Target: FeoA family protein from Eggerthellaceae.

Target sequence: MKLSDARTGSAHTITACHASGPARARLDSLGLVVGERVDVLSSSWAGLILEIKGSRLALCKAVADTMEVSA

Starting nanobody binder, numbered sequentially along the chain: QVQLVESGGGSVQAGGSLRLSCAASGNSGRIAIVGWFRQAPGKEREGVAALDVDFDAAYYADSVKGRFTVSLDNAKNTVYLQMNSLKPEDTALYYCAALVEHRSPFYPLPPFRWYWGQGTQVTVSA

Structure prediction before any mutation:
């Protein structure tokens, strides 16, 4: 499933990343890589608040659409 | 507290253009996502456009793709929505929203909070 479709309070493992160039490099530097666990703290039309490795970050749905996660 | 003030609304004929502005002021904090929402009379509020500041990535509702453009001037802390090829169905009260990351030495994880403007009216006549 796409990360952009994940619900508030869910947890997933990243299964694919389709971003390229600077966006891919930034996702990698944030630890948003295949095999990593992410917790979805909040999900809205405008974007998501995530927790990964104890850090919180925000992604809009355009960026989250590039990431696939386990169901 | 962060305050958002919209401006640039008004009346225009179908096919026309308007540019909305949203000035952010108040307490320090990092803007992570900015967005525009709208609510027409008798309808639920809907998302229109959003911009991820860190990734410089925009997201649009299908109904406005190709006609509306969101942008941010970081120097002025001002969000813009350029609306082209306006249609009567775009008539609504338009709200600016910002997701702000607040940092505090007493909180090891910074809180994220949404802030909303009061809205600016856009009316598009046939």
């Amino acid at each position: 499933m796409k990360l952009s479709d994940a619900r508030t309070g869910s947890a997933h493992t990243i299964t694919a990343c389709h971003a390229s160039g600077p966006a891919r490099a930034r996702l990698d530097s944030l630890g948003l890589v295949v095999g990593e666990r992410v917790d979805v703290l909040s999900s809205s039309w405008a974007g998501l608040i995530l927790e990964i490795k104890g850090s919180r970050l925000a992604l809009c749905k355009a960026v989250a659409d590039t990431m696939e996660v386990s169901a | 507290q962060v305050q958002l003030v919209e401006s640039g609304g008004g009346s225009v004929q179908a096919g026309g253009s308007l540019r909305l502005s949203c000035a952010a002021s108040g307490n320090s904090g990092r803007i992570a996502i900015v967005g525009w929402f709208r609510q027409a009379p008798g309808k639920e509020r809907e998302g229109v456009a959003a911009l991820d500041v860190d990734f410089d990535a925009a997201y649009y509702a299908d109904s406005v793709k190709g006609r509306f453009t969101v942008s941010l001037d970081n120097a002025k802390n001002t969000v813009y929505l350029q609306m082209n090829s306006l249609k009567p169905e775009d008539t609504a009260l338009y709200y600016c929203a910002a997701l702000v990351e607040h940092r505090s030495p007493f909180y090891p994880l910074p809180p994220f909070r949404w802030y909303w403007g009061q809205g600016t009216q856009v009316t598009v006549s046939a």

All structures and effects on binding here are computed, so they are plausible estimates rather than measurements.

## Trial 1: D52E

The binder's D52, in CDR2, rests against target C60 and hydrogen-bonds to its backbone. What does lengthening it with D52E do?

Result: Predicted binding is weaker. E52 keeps both interactions and also touches target L59, while binder L109 reaches target G54 and S55. The contacts do not explain the loss, though the longer acid may fit less comfortably.

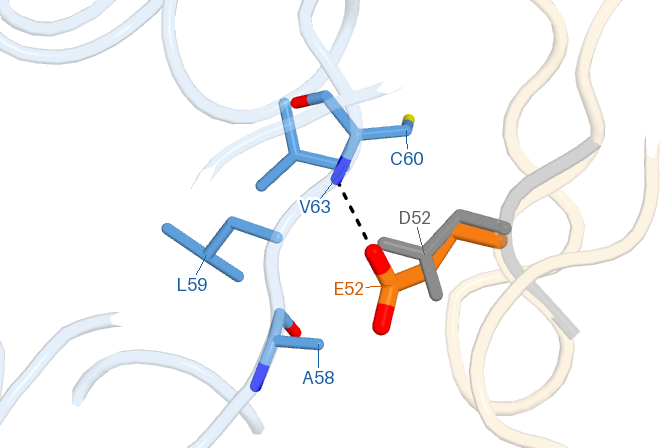
D52E, with the old side chain in gray, the new one in orange, and target A58, L59, C60 and V63 in blue. Dashes in these pictures mark polar contacts in a single prediction; the text counts only contacts that most of the models share.

## Trial 2: F55L

F55, in the binder's CDR2, nestles among target A23, R26, L27, L30, L59 and V63. How does the smaller, nonaromatic side chain of F55L fare?

Result: Predicted binding is much weaker. No reliable bound arrangement emerges, so the new contacts are unknown. Leucine may be too short to fill this largely hydrophobic pocket.

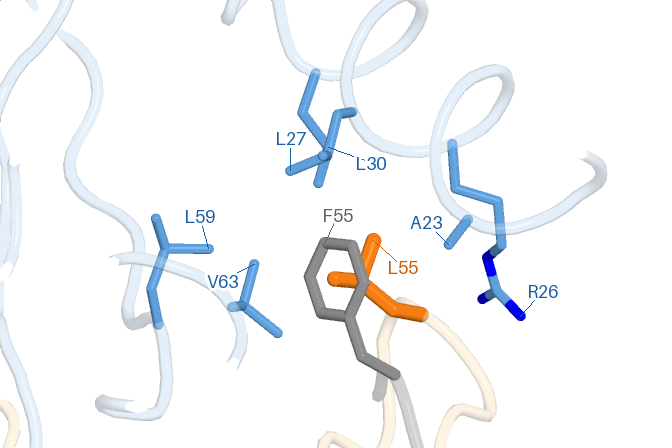
F55L among target A23, R26, L27, L30, L59 and V63.

## Trial 3: F55Y

What if the binder keeps a ring in that pocket and adds a hydroxyl, through F55Y?

Result: The edit makes predicted binding much weaker. Y55 loses target L30 but retains the other neighbors. The hydroxyl is probably hard to accommodate in a snug, nonpolar space.

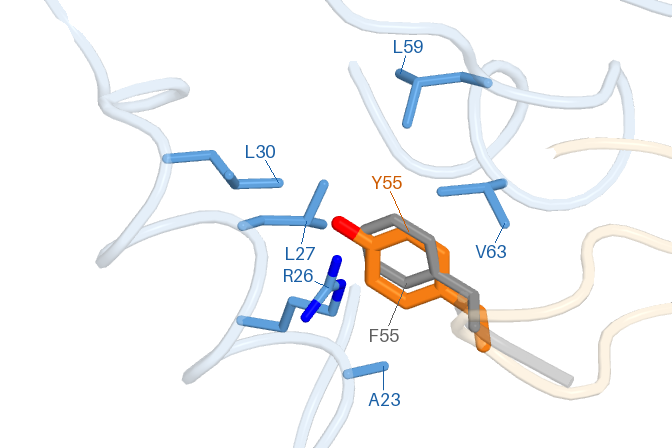
F55Y among target A23, R26, L27, L30, L59 and V63.

## Trial 4: A32V

The binder's A32, in CDR1, only grazes target A58. Does the added bulk of A32V matter?

Result: Predicted binding is about the same, and the edit is not kept. Valine also just brushes A58, suggesting that this position is peripheral.

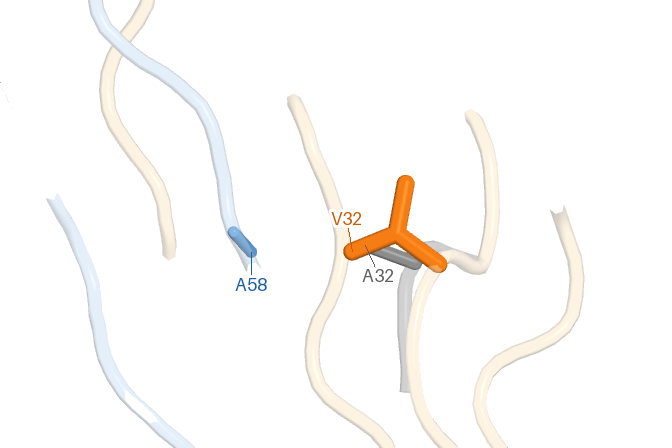
A32V beside target A58.

## Trial 5: D54E

D54, in the binder's CDR2, lies against target R26 and forms a salt bridge with it. What follows from D54E?

Result: There is little change in predicted binding, so D54 stays. E54 preserves the contact and the salt bridge, perhaps because the flexible arginine can meet an acid of either length.

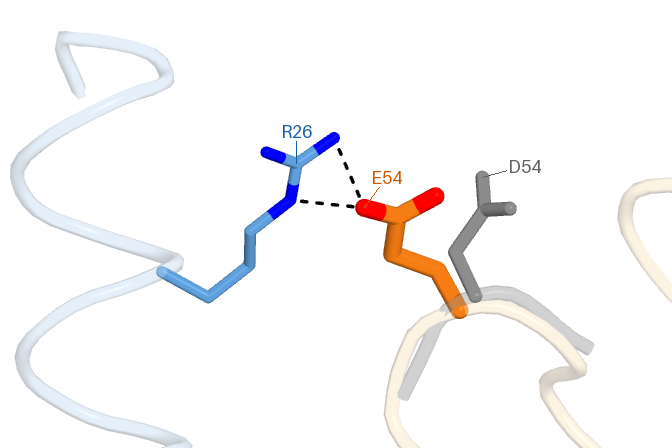
D54E beside target R26.

## Trial 6: F55M

How does the pocket around binder F55, lined by target residues including L27, L30 and L59, respond to the flexible side chain of F55M?

Result: Binding is predicted to be weaker. M55 touches target A23, R26, L27 and V63 but loses L30 and L59, while binder L109 picks up target S55. Methionine seems to replace only part of the ring's packing.

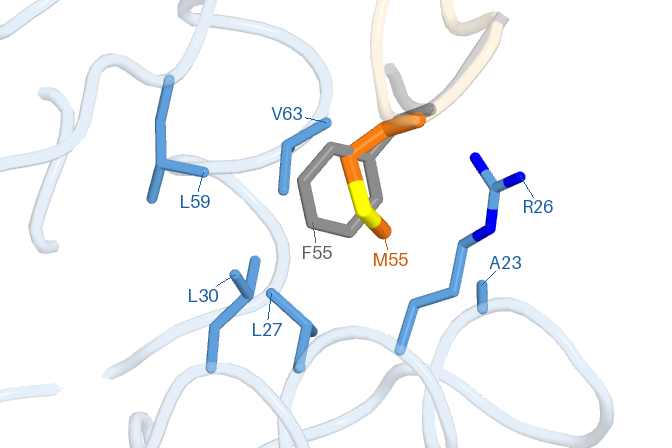
F55M among target A23, R26, L27, L30, L59 and V63.

## Trial 7: F112R

The binder's F112, in CDR3, covers target strand residues I49, R56, L57 and A58. What happens when F112R puts a positive charge there?

Result: Predicted binding becomes much weaker, and the binder cannot be placed with confidence. Arginine likely sacrifices hydrophobic packing while bringing a like charge near target R56.

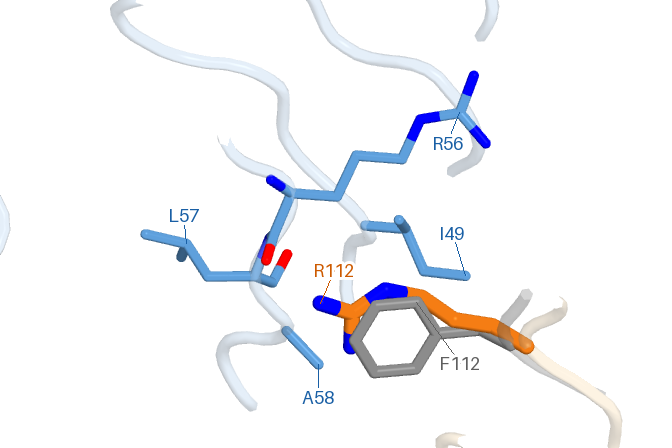
F112R with target I49, R56, L57 and A58.

## Trial 8: I33M

I33, in the binder's CDR1, touches target C60. What comes of the longer, unbranched side chain of I33M?

Result: Predicted binding is weaker. M33 keeps C60 and adds target A46, G47, A58 and L59. The wider contact does not account for the outcome, though crowding or the cost of ordering a flexible chain might.

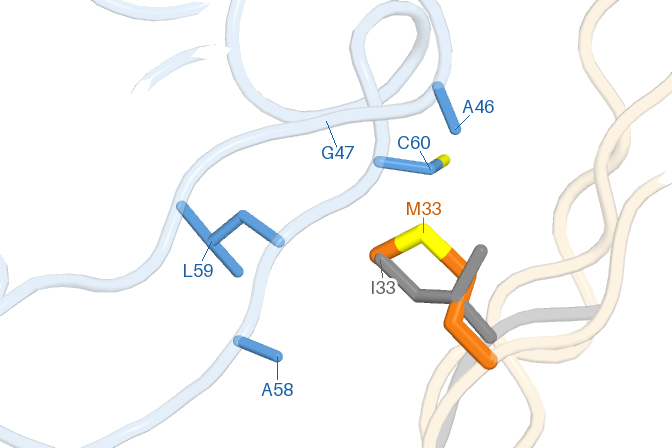
I33M with target A46, G47, A58, L59 and C60.

## Trial 9: H102Y

The binder's H102, in CDR3, has no lasting contact with the target. Does H102Y make a difference?

Result: Predicted binding is essentially unchanged, and the edit is dropped. Y102 likewise finds no consistent partner. Binder L109 gains contact with target G54 and S55, without evident benefit.

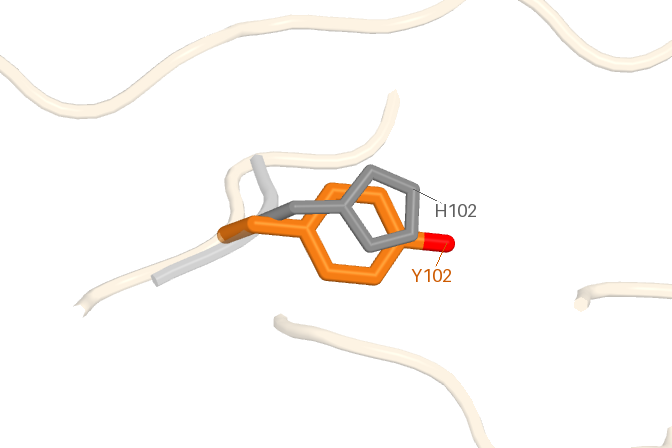
H102Y, with no target residue near enough to be drawn.

## Trial 10: F112L

Binder F112 lies across target I49, R56, L57 and A58. How does F112L, hydrophobic but smaller, compare?

Result: The swap leaves predicted binding weaker. L112 touches the same residues, so the difference may lie in how fully a broad, flat ring covers them.

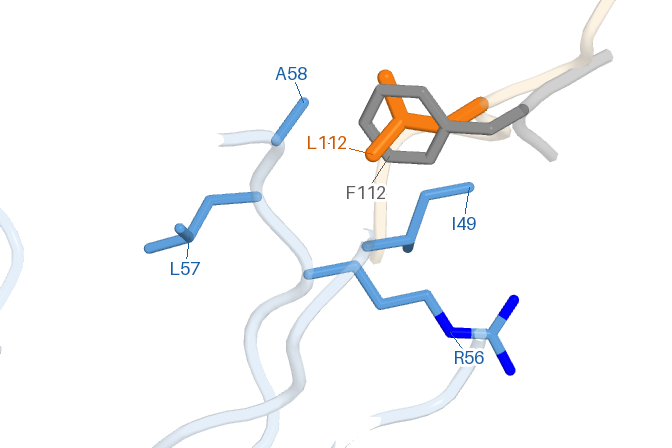
F112L with target I49, R56, L57 and A58.

## Trial 11: L109D

L109, in the binder's CDR3, leans on target R56. What does L109D do by placing an acid beside that arginine?

Result: Predicted binding holds about level, and L109 stays. D109 still touches R56 but forms no salt bridge. The identity of this side chain appears to matter little.

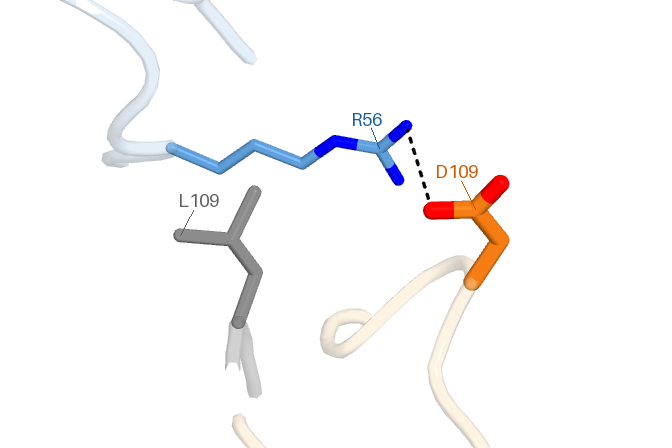
L109D beside target R56, with the old binder laid onto the new pose.

## Trial 12: L99V

The binder's L99, in CDR3, meets target I49. What is the effect of shortening it with L99V?

Result: Predicted binding is weaker. V99 still reaches I49, and binder W114 adds target G47. Valine branches closer to the backbone, a shape that may suit this spot less well.

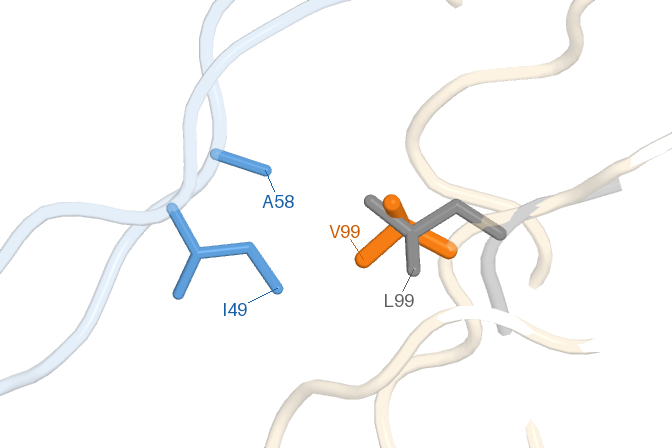
L99V near target I49 and A58.

## Trial 13: P111R

P111, in the binder's CDR3, makes no persistent target contact. What happens when P111R replaces its rigid ring with arginine?

Result: Predicted binding is stronger, and this design becomes the current lead. R111 has no regular partner either, but binder P110 now lies against target R56 and hydrogen-bonds to it through its own backbone. Binder L109 also reaches target S55. Removing proline may let the loop settle against the strand.

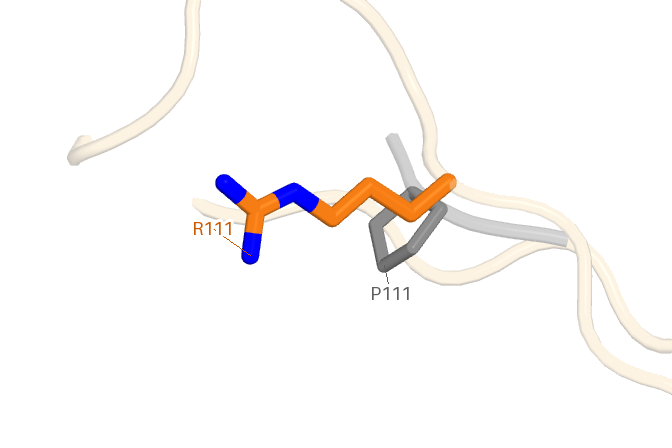
P111R, with no target residue close enough to be shown.

## Trial 14: R111Q

The current lead's R111 does not consistently touch the target. Does removing its charge with R111Q matter?

Result: Binding is predicted to be about the same, so R111 remains. Q111 only skims target R56. This suggests that the earlier gain owes more to losing proline than to adding charge.

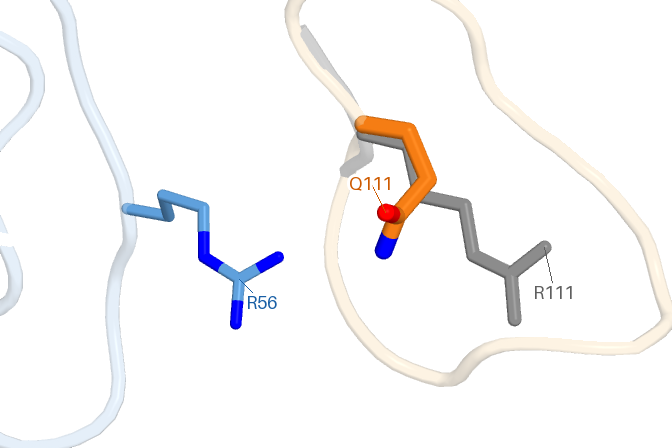
R111Q beside target R56.

## Trial 15: D52M

Binder D52 touches target C60 and hydrogen-bonds to its backbone. How does the nonpolar replacement D52M fare?

Result: Predicted binding is weaker than for the current lead. M52 touches target L59, C60 and V63, but the hydrogen bond is gone, and binder D54 no longer packs against target R26. Hydrophobic contact apparently cannot replace the short polar anchor.

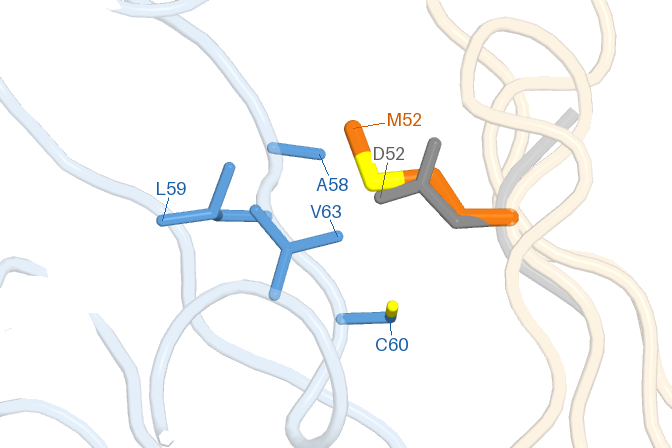
D52M with target A58, L59, C60 and V63.

## Trial 16: L99I

The binder's L99 sits against target I49. What if L99I keeps its size but moves its branch point?

Result: Predicted binding is much weaker. I99 touches target I49 and A58, binder I33 and F37 gain target A46, and binder W114 hydrogen-bonds to target S42. However, binder L109 and P110 lose their hold on target R56, including the hydrogen bond. As with valine, branching near the backbone seems unfavorable, and here it may shift CDR3.

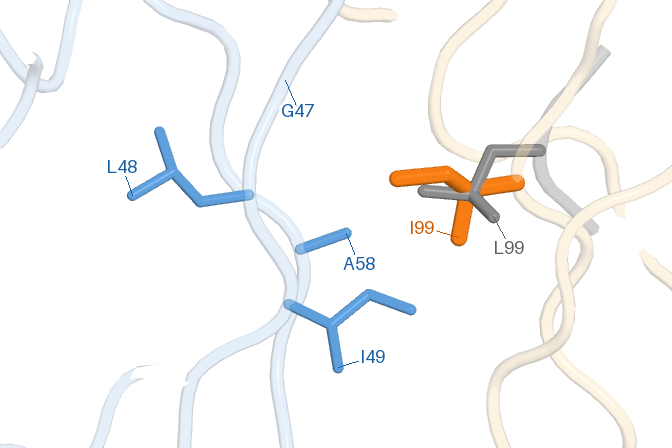
L99I with target G47, L48, I49 and A58.

## Trial 17: Y59L

Y59, in the binder's CDR2, contacts target W45, K61 and A62. What comes of trading its ring for leucine in Y59L?

Result: The edit gives stronger predicted binding and joins P111R in the current lead. Binder L59 keeps target W45 and exchanges K61 and A62 for A46 and C60. The compact side chain may tuck more neatly into this nonpolar patch.

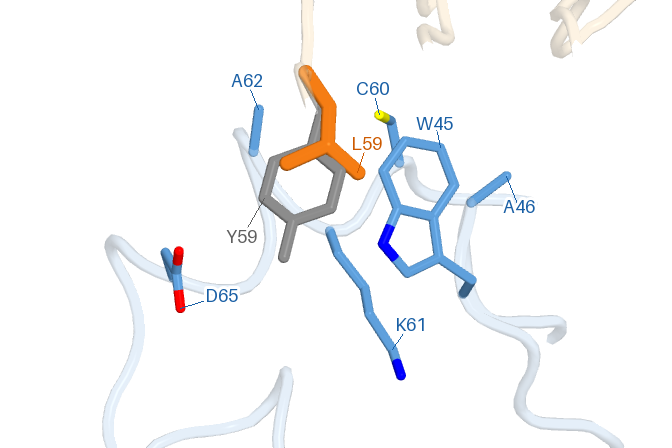
Y59L with target W45, A46, C60, K61, A62 and D65.

## Trial 18: I31Y

The binder's I31, in CDR1, has no sustained target contact. What does the larger, aromatic side chain of I31Y do?

Result: Predicted binding is stronger, and the current lead takes on I31Y. Y31 makes no lasting contact itself, although binder D52 now also touches target V63. An indirect effect on loop shape is possible, but the contacts leave the cause unclear.

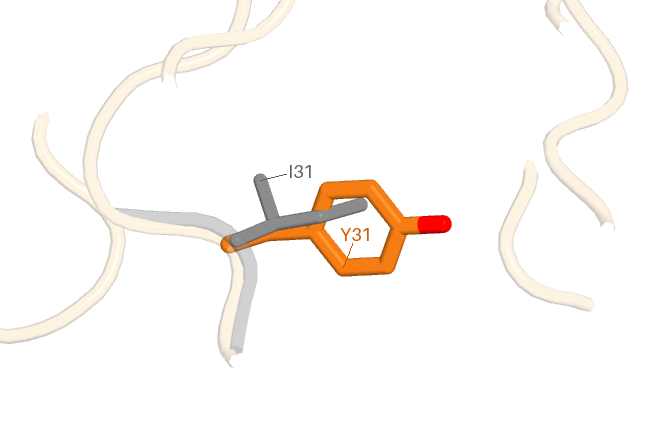
I31Y, with no target residue near enough to appear.

## Trial 19: D52I

Binder D52 now touches target C60 and V63 and still hydrogen-bonds to the C60 backbone. How does the branched, hydrophobic side chain of D52I compare?

Result: Predicted binding is much weaker, and no dependable complex emerges. Isoleucine's side chain cannot make the hydrogen bond, and its branching may also crowd the site.

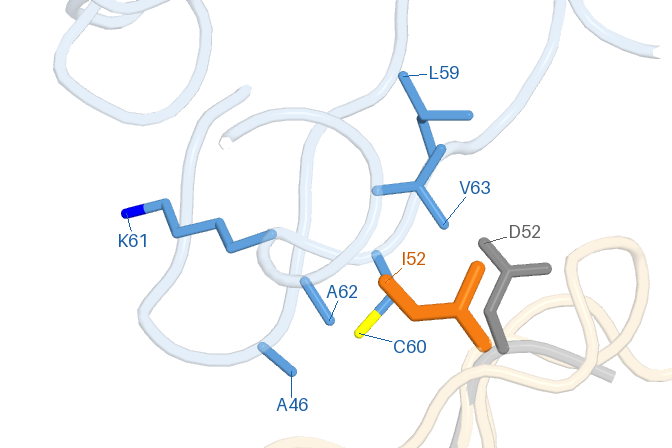
D52I laid onto the earlier design's pose, with target A46, L59, C60, K61, A62 and V63.

## Which design comes out best?

The best design carries I31Y/Y59L/P111R. Its predicted binding is much stronger than that of the starting nanobody, and its interface is modelled with confidence.

Final sequence: QVQLVESGGGSVQAGGSLRLSCAASGNSGRYAIVGWFRQAPGKEREGVAALDVDFDAALYADSVKGRFTVSLDNAKNTVYLQMNSLKPEDTALYYCAALVEHRSPFYPLPRFRWYWGQGTQVTVSA

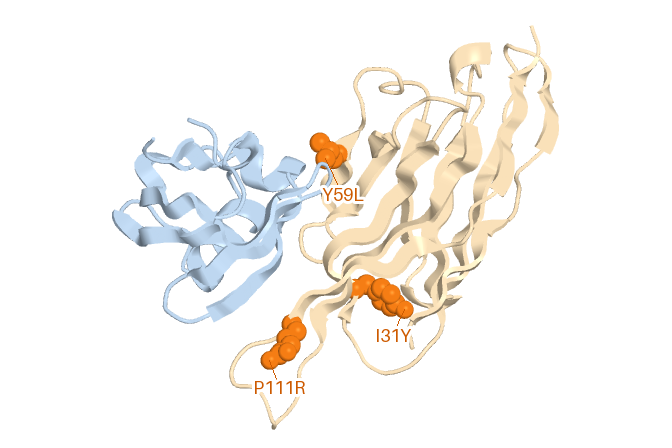
The final complex, with the target in pale blue, the binder in pale orange and the side chains of I31Y/Y59L/P111R as orange spheres.

## What does this target want from a binder?

The predictions favor two phenylalanine anchors on the binder: F55 in the pocket formed by target A23, R26, L27, L30, L59 and V63, and F112 across target I49 and R56 to A58. They also favor a short acid at binder position 52, bonded to the backbone of target C60, and leucine at 99 against target I49. Either acid at binder position 54 pairs with target R26.

Around target W45, A46 and C60, the preferred binder residues are leucine over tyrosine at 59 and isoleucine over methionine at 33. Binder F37 and W114 also touch this patch but are untested. Away from direct contact, the predictions favor tyrosine at binder position 31 and arginine or glutamine in place of proline at 111, possibly through loop shape.

The binder edits to avoid, by these predictions, are a hydroxyl or loss of the ring at 55, leucine or arginine at 112, longer or nonpolar side chains at 52, and branching next to the backbone at 99. Extra contacts alone are a poor guide, since several edits add them and still weaken predicted binding.